Client: Which surface of the target does my binder cover? It is a 66-residue minibinder against a CRISPR-associated protein from Bacillota.

Target: MFINFSNHPSDAWGEVQLNAAMEYGDVMDVPFPAVNPYADKEEIHKVCDKYVAQIMNLNPSCVLCQGEFCVAYGVISALKKLGVKVVAACSERKSAERKVDDKIEKVSIFTFVQFREYE

Starting binder: HPRRRVRQVVVFRVPKSKMKEYNGDIDAFIDDLAEEYGNDVKIVIYDDDDDDGLYYVVKVYYYQLV

Structure prediction before any mutation:
């Protein structure tokens, strides 16, 4: 399975990103949690342990992990120690400015490029 | 039945003073906003006509499966 551990549900992905994930297997969403900014490191460790266990029970071929830095780092580190491929989604931004009725509009378009493995 | 992507839009206003958090770099603000909405997004930003230029209007175009 390809495990989507992020805040971006796979039903919102474009065709290119979905096809890239499906090369690893069926896509399953595991929504990235809201992380309490007042949480201490023991609470962060418990959150990480919970999600690592949940993800491993799904027999992952690849895990997309993006979210709150401390939980994401802990989960990435643990999964990589278990021999699991963990990736981030990389996007390209293309921007242009145009003048419309004495206003400057800035248009930015973000497009999926690839999954890149964490090392 | 086949699944398809539908373009959605959200429109909101942000104070121009918000850019102080980004050291005046509007592209850094746009990057953070795109991260919230994911890949395959379009962001349009321009001055709000109604408040003498104190706000930006932000439009985010993103996809959702139906």
């Amino acid at each position: 399975m390809f495990i989507n551990f992020s805040n971006h549900p796979s039903d919102a992905w474009g065709e290119v990103q979905l096809n890239a994930a499906m090369e690893y297997g069926d896509v399953m969403d595991v929504p990235f949690p809201a992380v309490n900014p007042y949480a201490d490191k023991e609470e962060i460790h418990k959150v990480c342990d919970k999600y690592v266990a949940q993800i491993m029970n799904l027999n992952p071929s690849c895990v997309l992990c993006q979210g709150e830095f401390c939980v994401a780092y802990g989960v990435i580190s643990a999964l990589k120690k278990l021999g699991v491929k963990v990736v981030a989604a990389c996007s390209e931004r293309k921007s242009a400015e145009r003048k419309v009725d004495d206003k400057i509009e800035k248009v930015s378009i973000f497009t999926f490029v690839q999954f890149r493995e964490y090392e | 039945h086949p699944r398809r992507r539908v373009r959605q839009v959200v429109v909101f206003r942000v104070p121009k003073s918000k850019m102080k958090e980004y050291n005046g770099d509007i592209d850094a603000f746009i990057d953070d906003l795109a991260e919230e909405y994911g890949n395959d997004v379009k962001i349009v930003i321009y001055d709000d006509d109604d408040d003498d230029g104190l706000y930006y209007v932000v439009k985010v175009y993103y996809y959702q499966l139906v």

Consultant: Mainly an exposed strand, target K103 to F110. The binder's second strand pairs with it, its second helix covers target K106, F110 and R93, and its loops reach target D11 to G14. All structures and binding effects here are computed, and none has been tested experimentally.

Client: For the first trial, how would Y63H fare against the starting design, our incumbent?

Consultant: Likely on par, so the incumbent stays. Tyrosine, on the binder's third strand, only grazes target A12, and histidine grazes A12 and G14. Neither seems to contribute much in this pose.

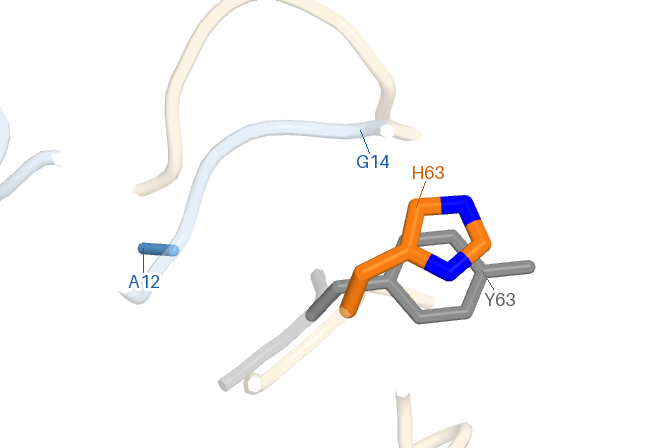
Y63H near target A12 and G14, with the old side chain gray, the new one orange and target residues blue. Only one of the repeated predictions is pictured each time, with dashes for its possible hydrogen bonds; the description keeps to bonds found in a majority of the models.

Client: Does R5Y cost us any binding?

Consultant: Yes, a loss is predicted. The loop arginine rests against target W13 and G14, whereas tyrosine only skims them, along with E15 and L18. A rigid ring may settle there less easily.

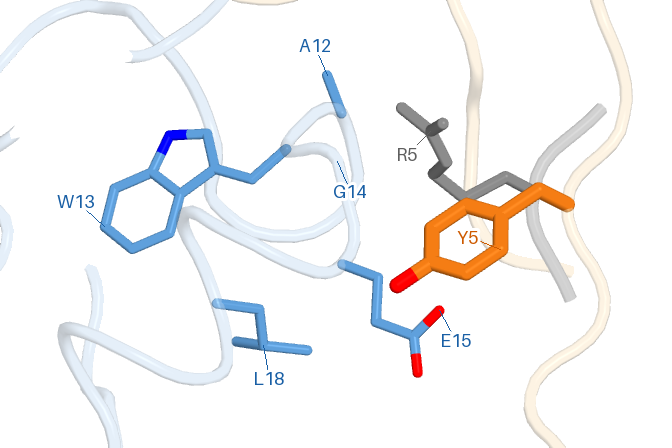
R5Y beside target W13, G14, E15 and L18.

Client: Would ordering R5H give me a better binder?

Consultant: No, likely a worse one. Histidine hydrogen-bonds to the backbone of target W13 and leans on E15, but that apparently fails to replace arginine's packing against W13 and G14.

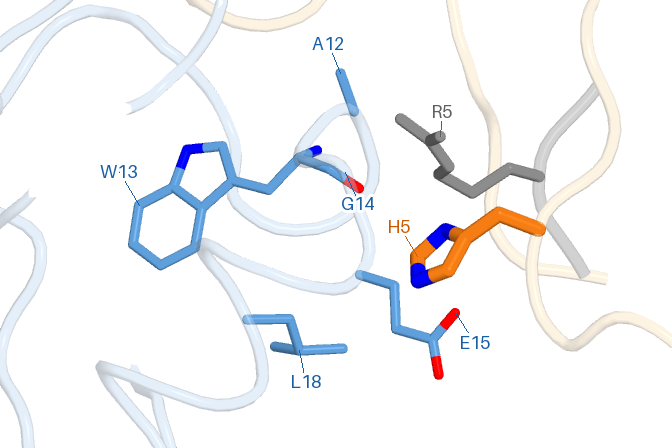
R5H beside target W13, G14 and E15.

Client: Were the binder to carry I30Q, how would it fare?

Consultant: Likely worse than the incumbent. I30, on the binder's second helix, lies against target K106 and F110. Glutamine keeps F110 and hydrogen-bonds to target S108 but loses K106, suggesting that nonpolar packing is worth more here.

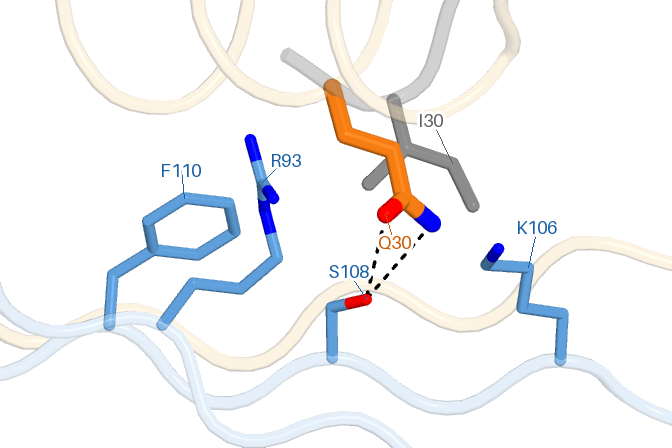
I30Q among target K106, S108 and F110.

Client: Does K42E cost anything?

Consultant: No, predicted binding holds, though the change is not kept. Both residues lie across target V107 and I109 from the second strand, and binder D40 gains contact with target G14. The side chain's carbon stem probably matters more than its charge.

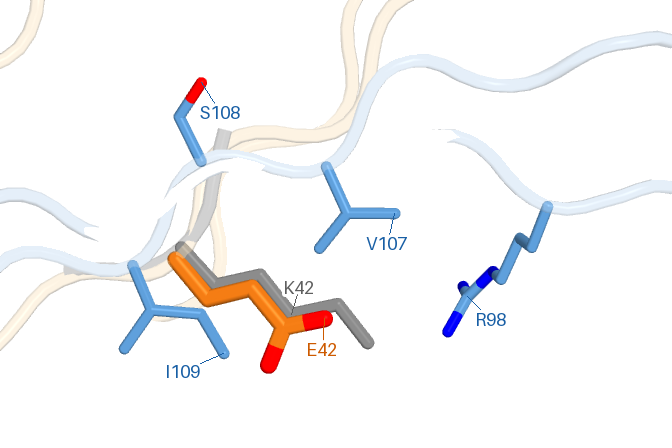
K42E across from target V107 and I109.

Client: Would D40E be a better binder to order?

Consultant: Yes, it is predicted to be better, and becomes the incumbent. This loop residue keeps its hydrogen bond to the target backbone at G14 but loses those at F110 and F112, and binder D27 loses its backbone bond to target R93. Meanwhile, binder R3 bonds to the target backbone at D11 and W13, and binder R5 at A12, which may outweigh the losses.

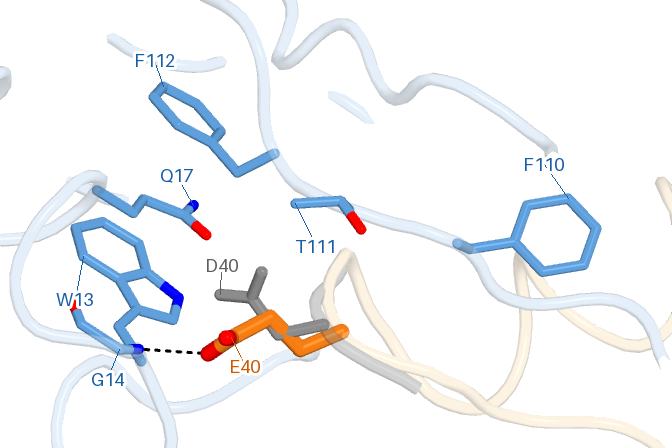
D40E near target G14, F110 and F112.

Client: How would E40D/V44P/D51G/Q64E compare?

Consultant: Likely far worse, with no reliable placement on the target. Binder V44 lies against target E105 and V107, and proline could distort that paired strand. But E40D also undoes the previous gain, so no single change can be blamed. Binder D51 and Q64 have little contact to lose.

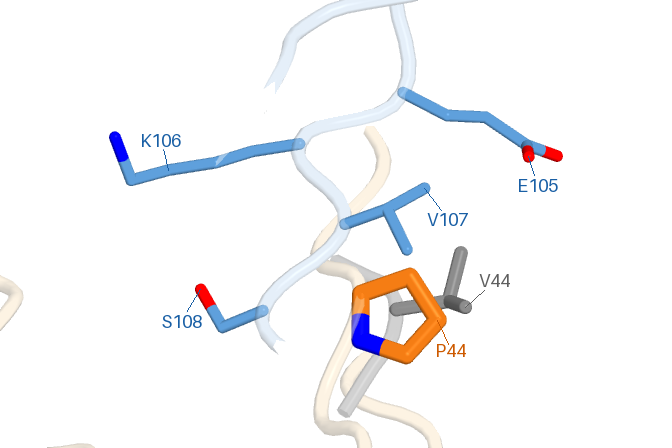
V44P laid onto the earlier pose, beside target E105 to S108.

Client: Does R5P/V44K/Y61W/Y63W cost us binding?

Consultant: No, it gains predicted binding and becomes the incumbent, in a shifted pose. Binder P5 meets target N7 and P31, where arginine met A12 and W13. Binder W63 covers target H8, P9 and A12, and K44 keeps valine's contacts while adding a salt bridge to target E105. Binder W61 makes no lasting contact.

Elsewhere, binder R4 gains target P9 and a salt bridge with D11, and binder E40 meets target H8, while the binder's R3 bonds and I26 packing go. This trial cannot divide the credit among the changes.

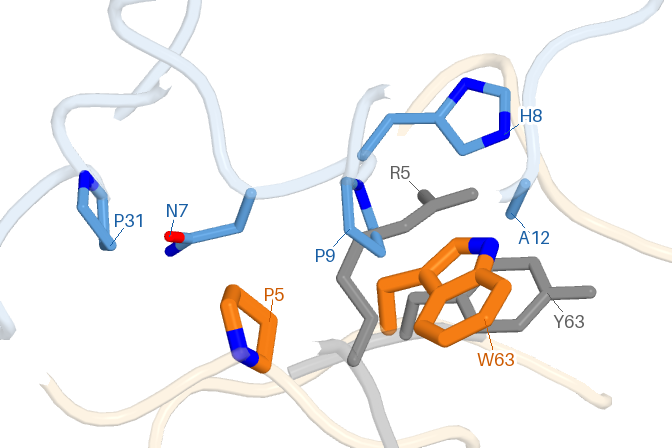
R5P/Y63W with target N7, H8, P9, A12 and P31, the old binder laid onto the new pose.

Client: Would ordering W63E improve on that?

Consultant: No, expect a far worse binder. Glutamate leaves target H8 and P9 and merely brushes A12. Binder R4 and P5 lose contacts too, despite new backbone bonds elsewhere. The broad tryptophan ring may hold this whole region in place.

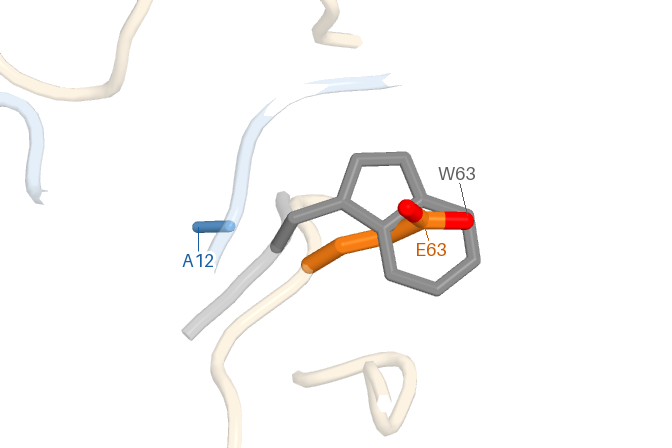
W63E near target A12, the old binder laid onto the new pose.

Client: How would E40S fare against the incumbent?

Consultant: Likely better, and it is carried forward. Both residues rest against target H8, so the contacts do not explain the gain. A small, neutral side chain may simply fit the shifted loop more easily.

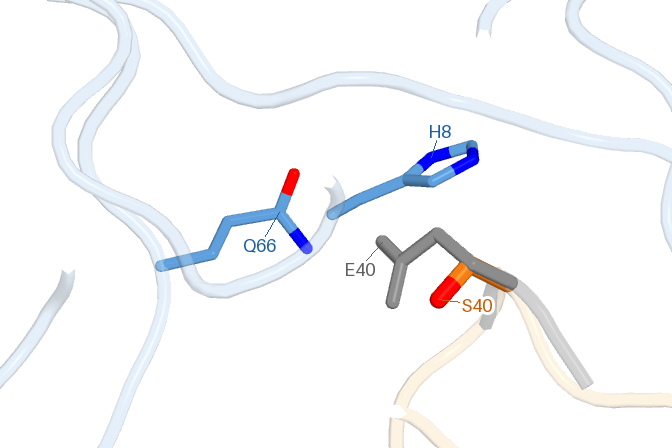
E40S near target H8 and Q66.

Client: Is there a binding cost to N39P?

Consultant: No, the prediction is a gain, so it joins the incumbent. Asparagine's hydrogen bond to the backbone of target A89 gives way to proline packing against target H8, and binder S40 now hydrogen-bonds to that histidine. Proline plausibly stiffens the loop in a useful shape.

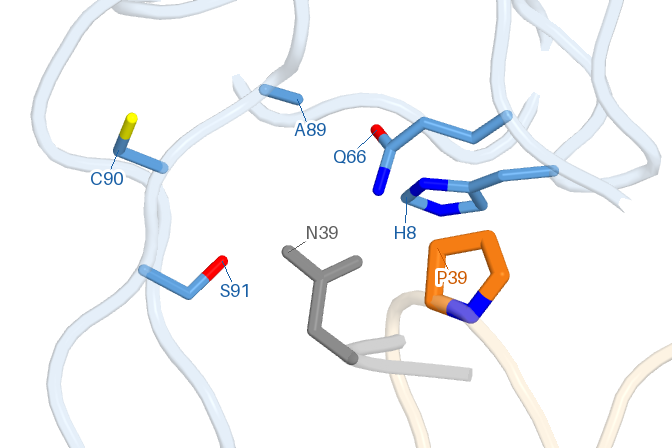
N39P near target H8 and A89.

Client: Would W63H give me a better binder than I have now?

Consultant: No, a far worse one is predicted. Tryptophan now spans target N7, H8, P9 and A12, while histidine sits against G14. The pose shifts, and binder R4 and P5 lose contacts. The smaller ring seems unable to cover this patch.

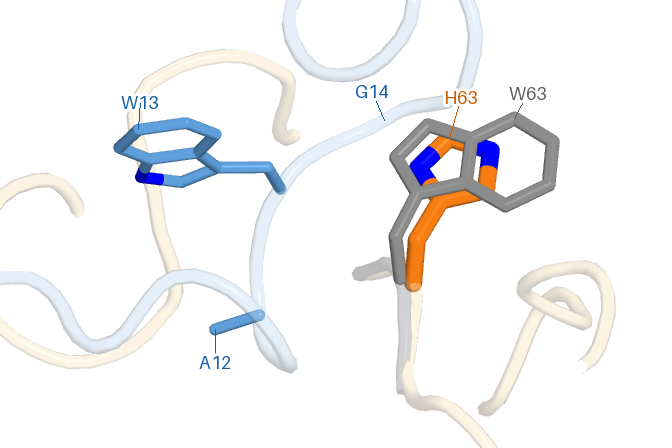
W63H near target A12, W13 and G14, the old binder laid onto the new pose.

Client: How would a binder with P5R/K44D/G53D/W63Y do?

Consultant: Likely far worse, and it finds no dependable pose. K44D puts a negative charge beside target E105, its former salt-bridge partner, while the binder's P5 and W63 packing groups are replaced. Any of these could matter, as could the loop change at binder G53, which has no regular target contact.

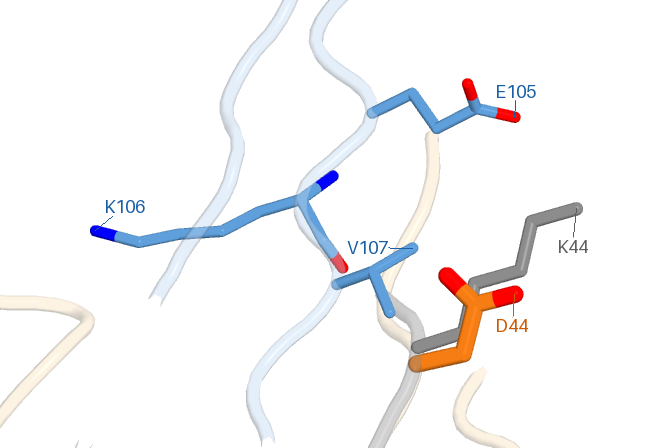
K44D laid onto the earlier pose, beside target E105, K106 and V107.

Client: Do we lose anything with I45Q?

Consultant: Yes, a great deal of predicted binding, and the placement becomes uncertain. Binder I45 pairs backbone to backbone with target K106 and also packs against it. Glutamine has the same backbone, so the branched, nonpolar side chain probably supports the pairing or the binder's fold.

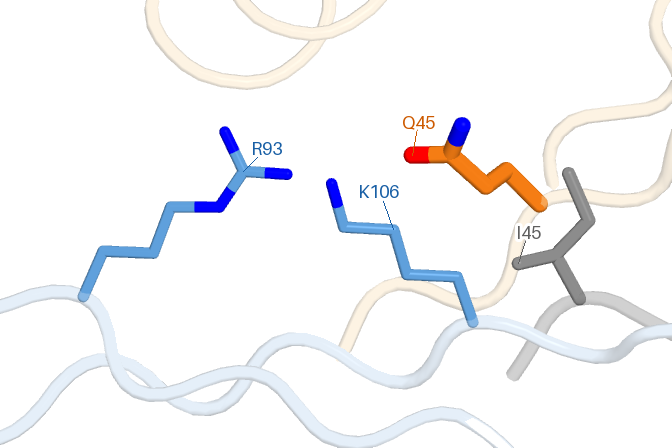
I45Q near target R93 and K106.

Client: Would V41G be a better order?

Consultant: No, it is expected to bind far worse. This loop valine presses against target F110, while glycine only skims S108 to F110, and binder S40 loses its bond to target H8. Lost packing and a looser loop may both contribute.

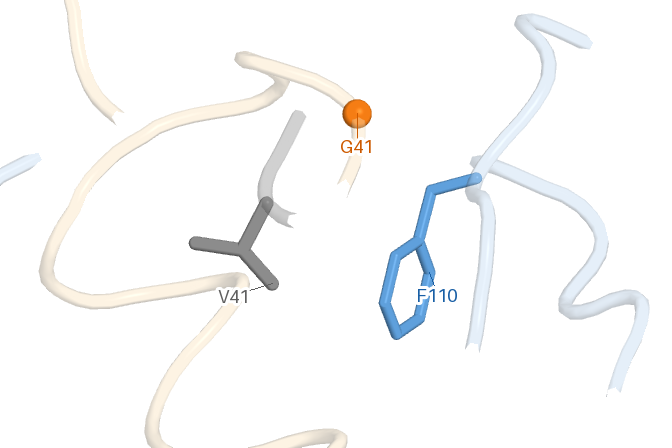
V41G beside target F110.

Client: Were the binder to carry I43K, how would it compare?

Consultant: Likely far worse, with no convincing bound arrangement. Binder I43 pairs with the backbone of target S108, which alone does not explain a side-chain preference. Lysine may bring charge into a sheltered spot, or too near target R93.

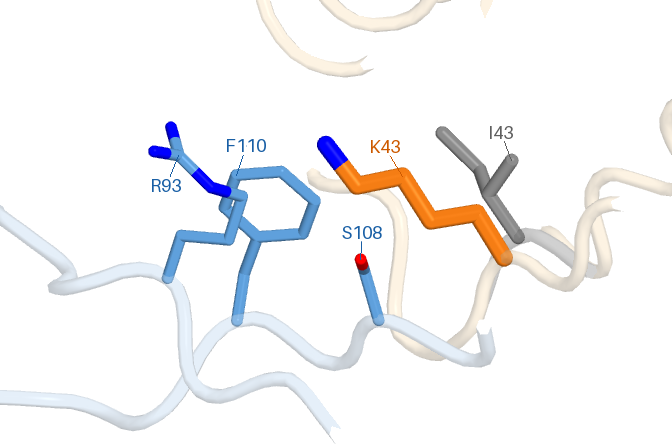
I43K laid onto the earlier pose, near target R93, S108 and F110.

Client: Does D27T cost us anything?

Consultant: Yes, the modelled loss is large. From the second helix, aspartate forms salt bridges with target R93 and K106. Neutral threonine still touches R93 but forms neither bridge, and binder D47 loses its bonds to target I104. The negative charge appears important.

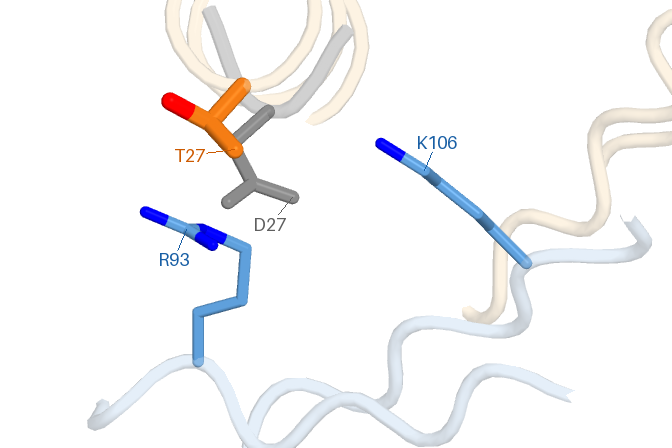
D27T facing target R93 and K106.

Client: Would ordering W63N get me a better binder?

Consultant: No, likely a far worse one. Asparagine keeps only a faint touch on target A12, the pose shifts, and binder R4 and P5 again lose contacts. As with glutamate and histidine, a smaller polar group seems a poor substitute for tryptophan's flat surface.

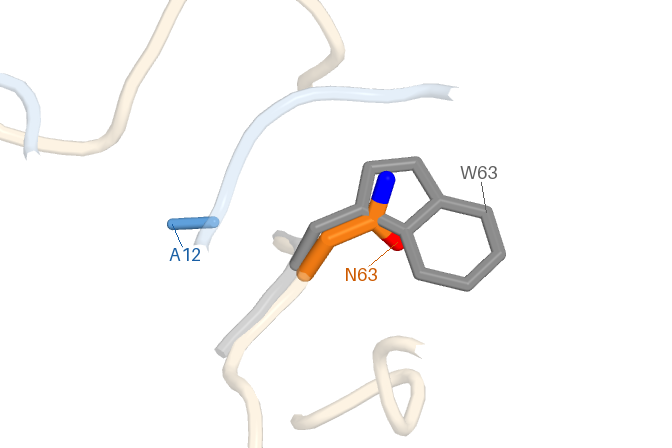
W63N near target A12, the old binder laid onto the new pose.

Client: How would S40K fare?

Consultant: Likely far worse than the incumbent, with no trustworthy pose. Serine nestles against target H8 and hydrogen-bonds to it. Lysine's length or positive charge may be unwelcome there.

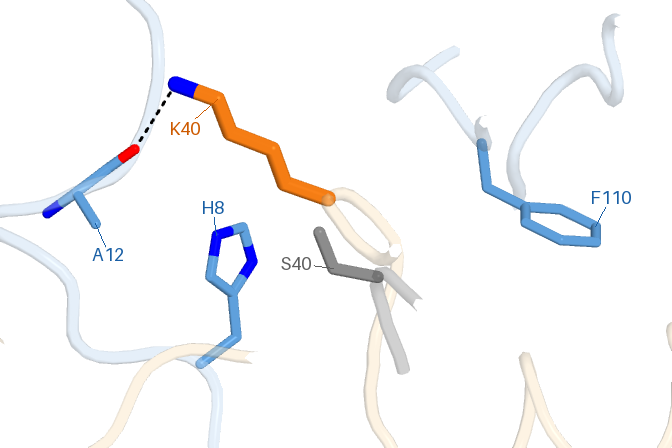
S40K near target H8, A12 and F110.

Client: Which design comes out best overall?

Consultant: The one carrying R5P/N39P/D40S/V44K/Y61W/Y63W. It is predicted to bind far better than the start, with a confidently modelled interface.

Final binder: HPRRPVRQVVVFRVPKSKMKEYNGDIDAFIDDLAEEYGPSVKIKIYDDDDDDGLYYVVKVWYWQLV

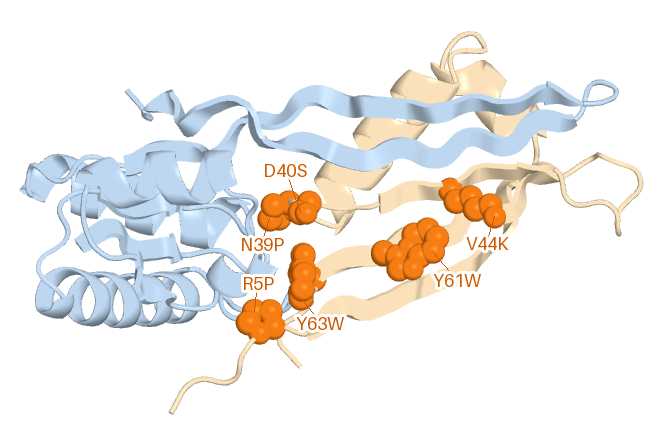
The final complex, with the target pale blue, the binder pale orange and side chains that differ from the start as orange spheres.

Client: So what does this target want from a binder?

Consultant: The predictions favor a strand paired with target I104 to S108, with isoleucine at binder positions 43 and 45, and nonpolar I30 and V41 against target F110. They favor an acidic binder residue 27 facing target R93 and K106. Binder K44 complements target E105, though its benefit is never isolated, and position 42 accepts either charge in the starting pose.

Around target H8 and P9, they favor a binder with a broad tryptophan at 63, a rigid proline at 39 and a small serine at 40. They argue against smaller polar residues at 63, lysine at 40, glycine at 41, losing the charge at 27, and polar replacements for the isoleucines at 30, 43 and 45.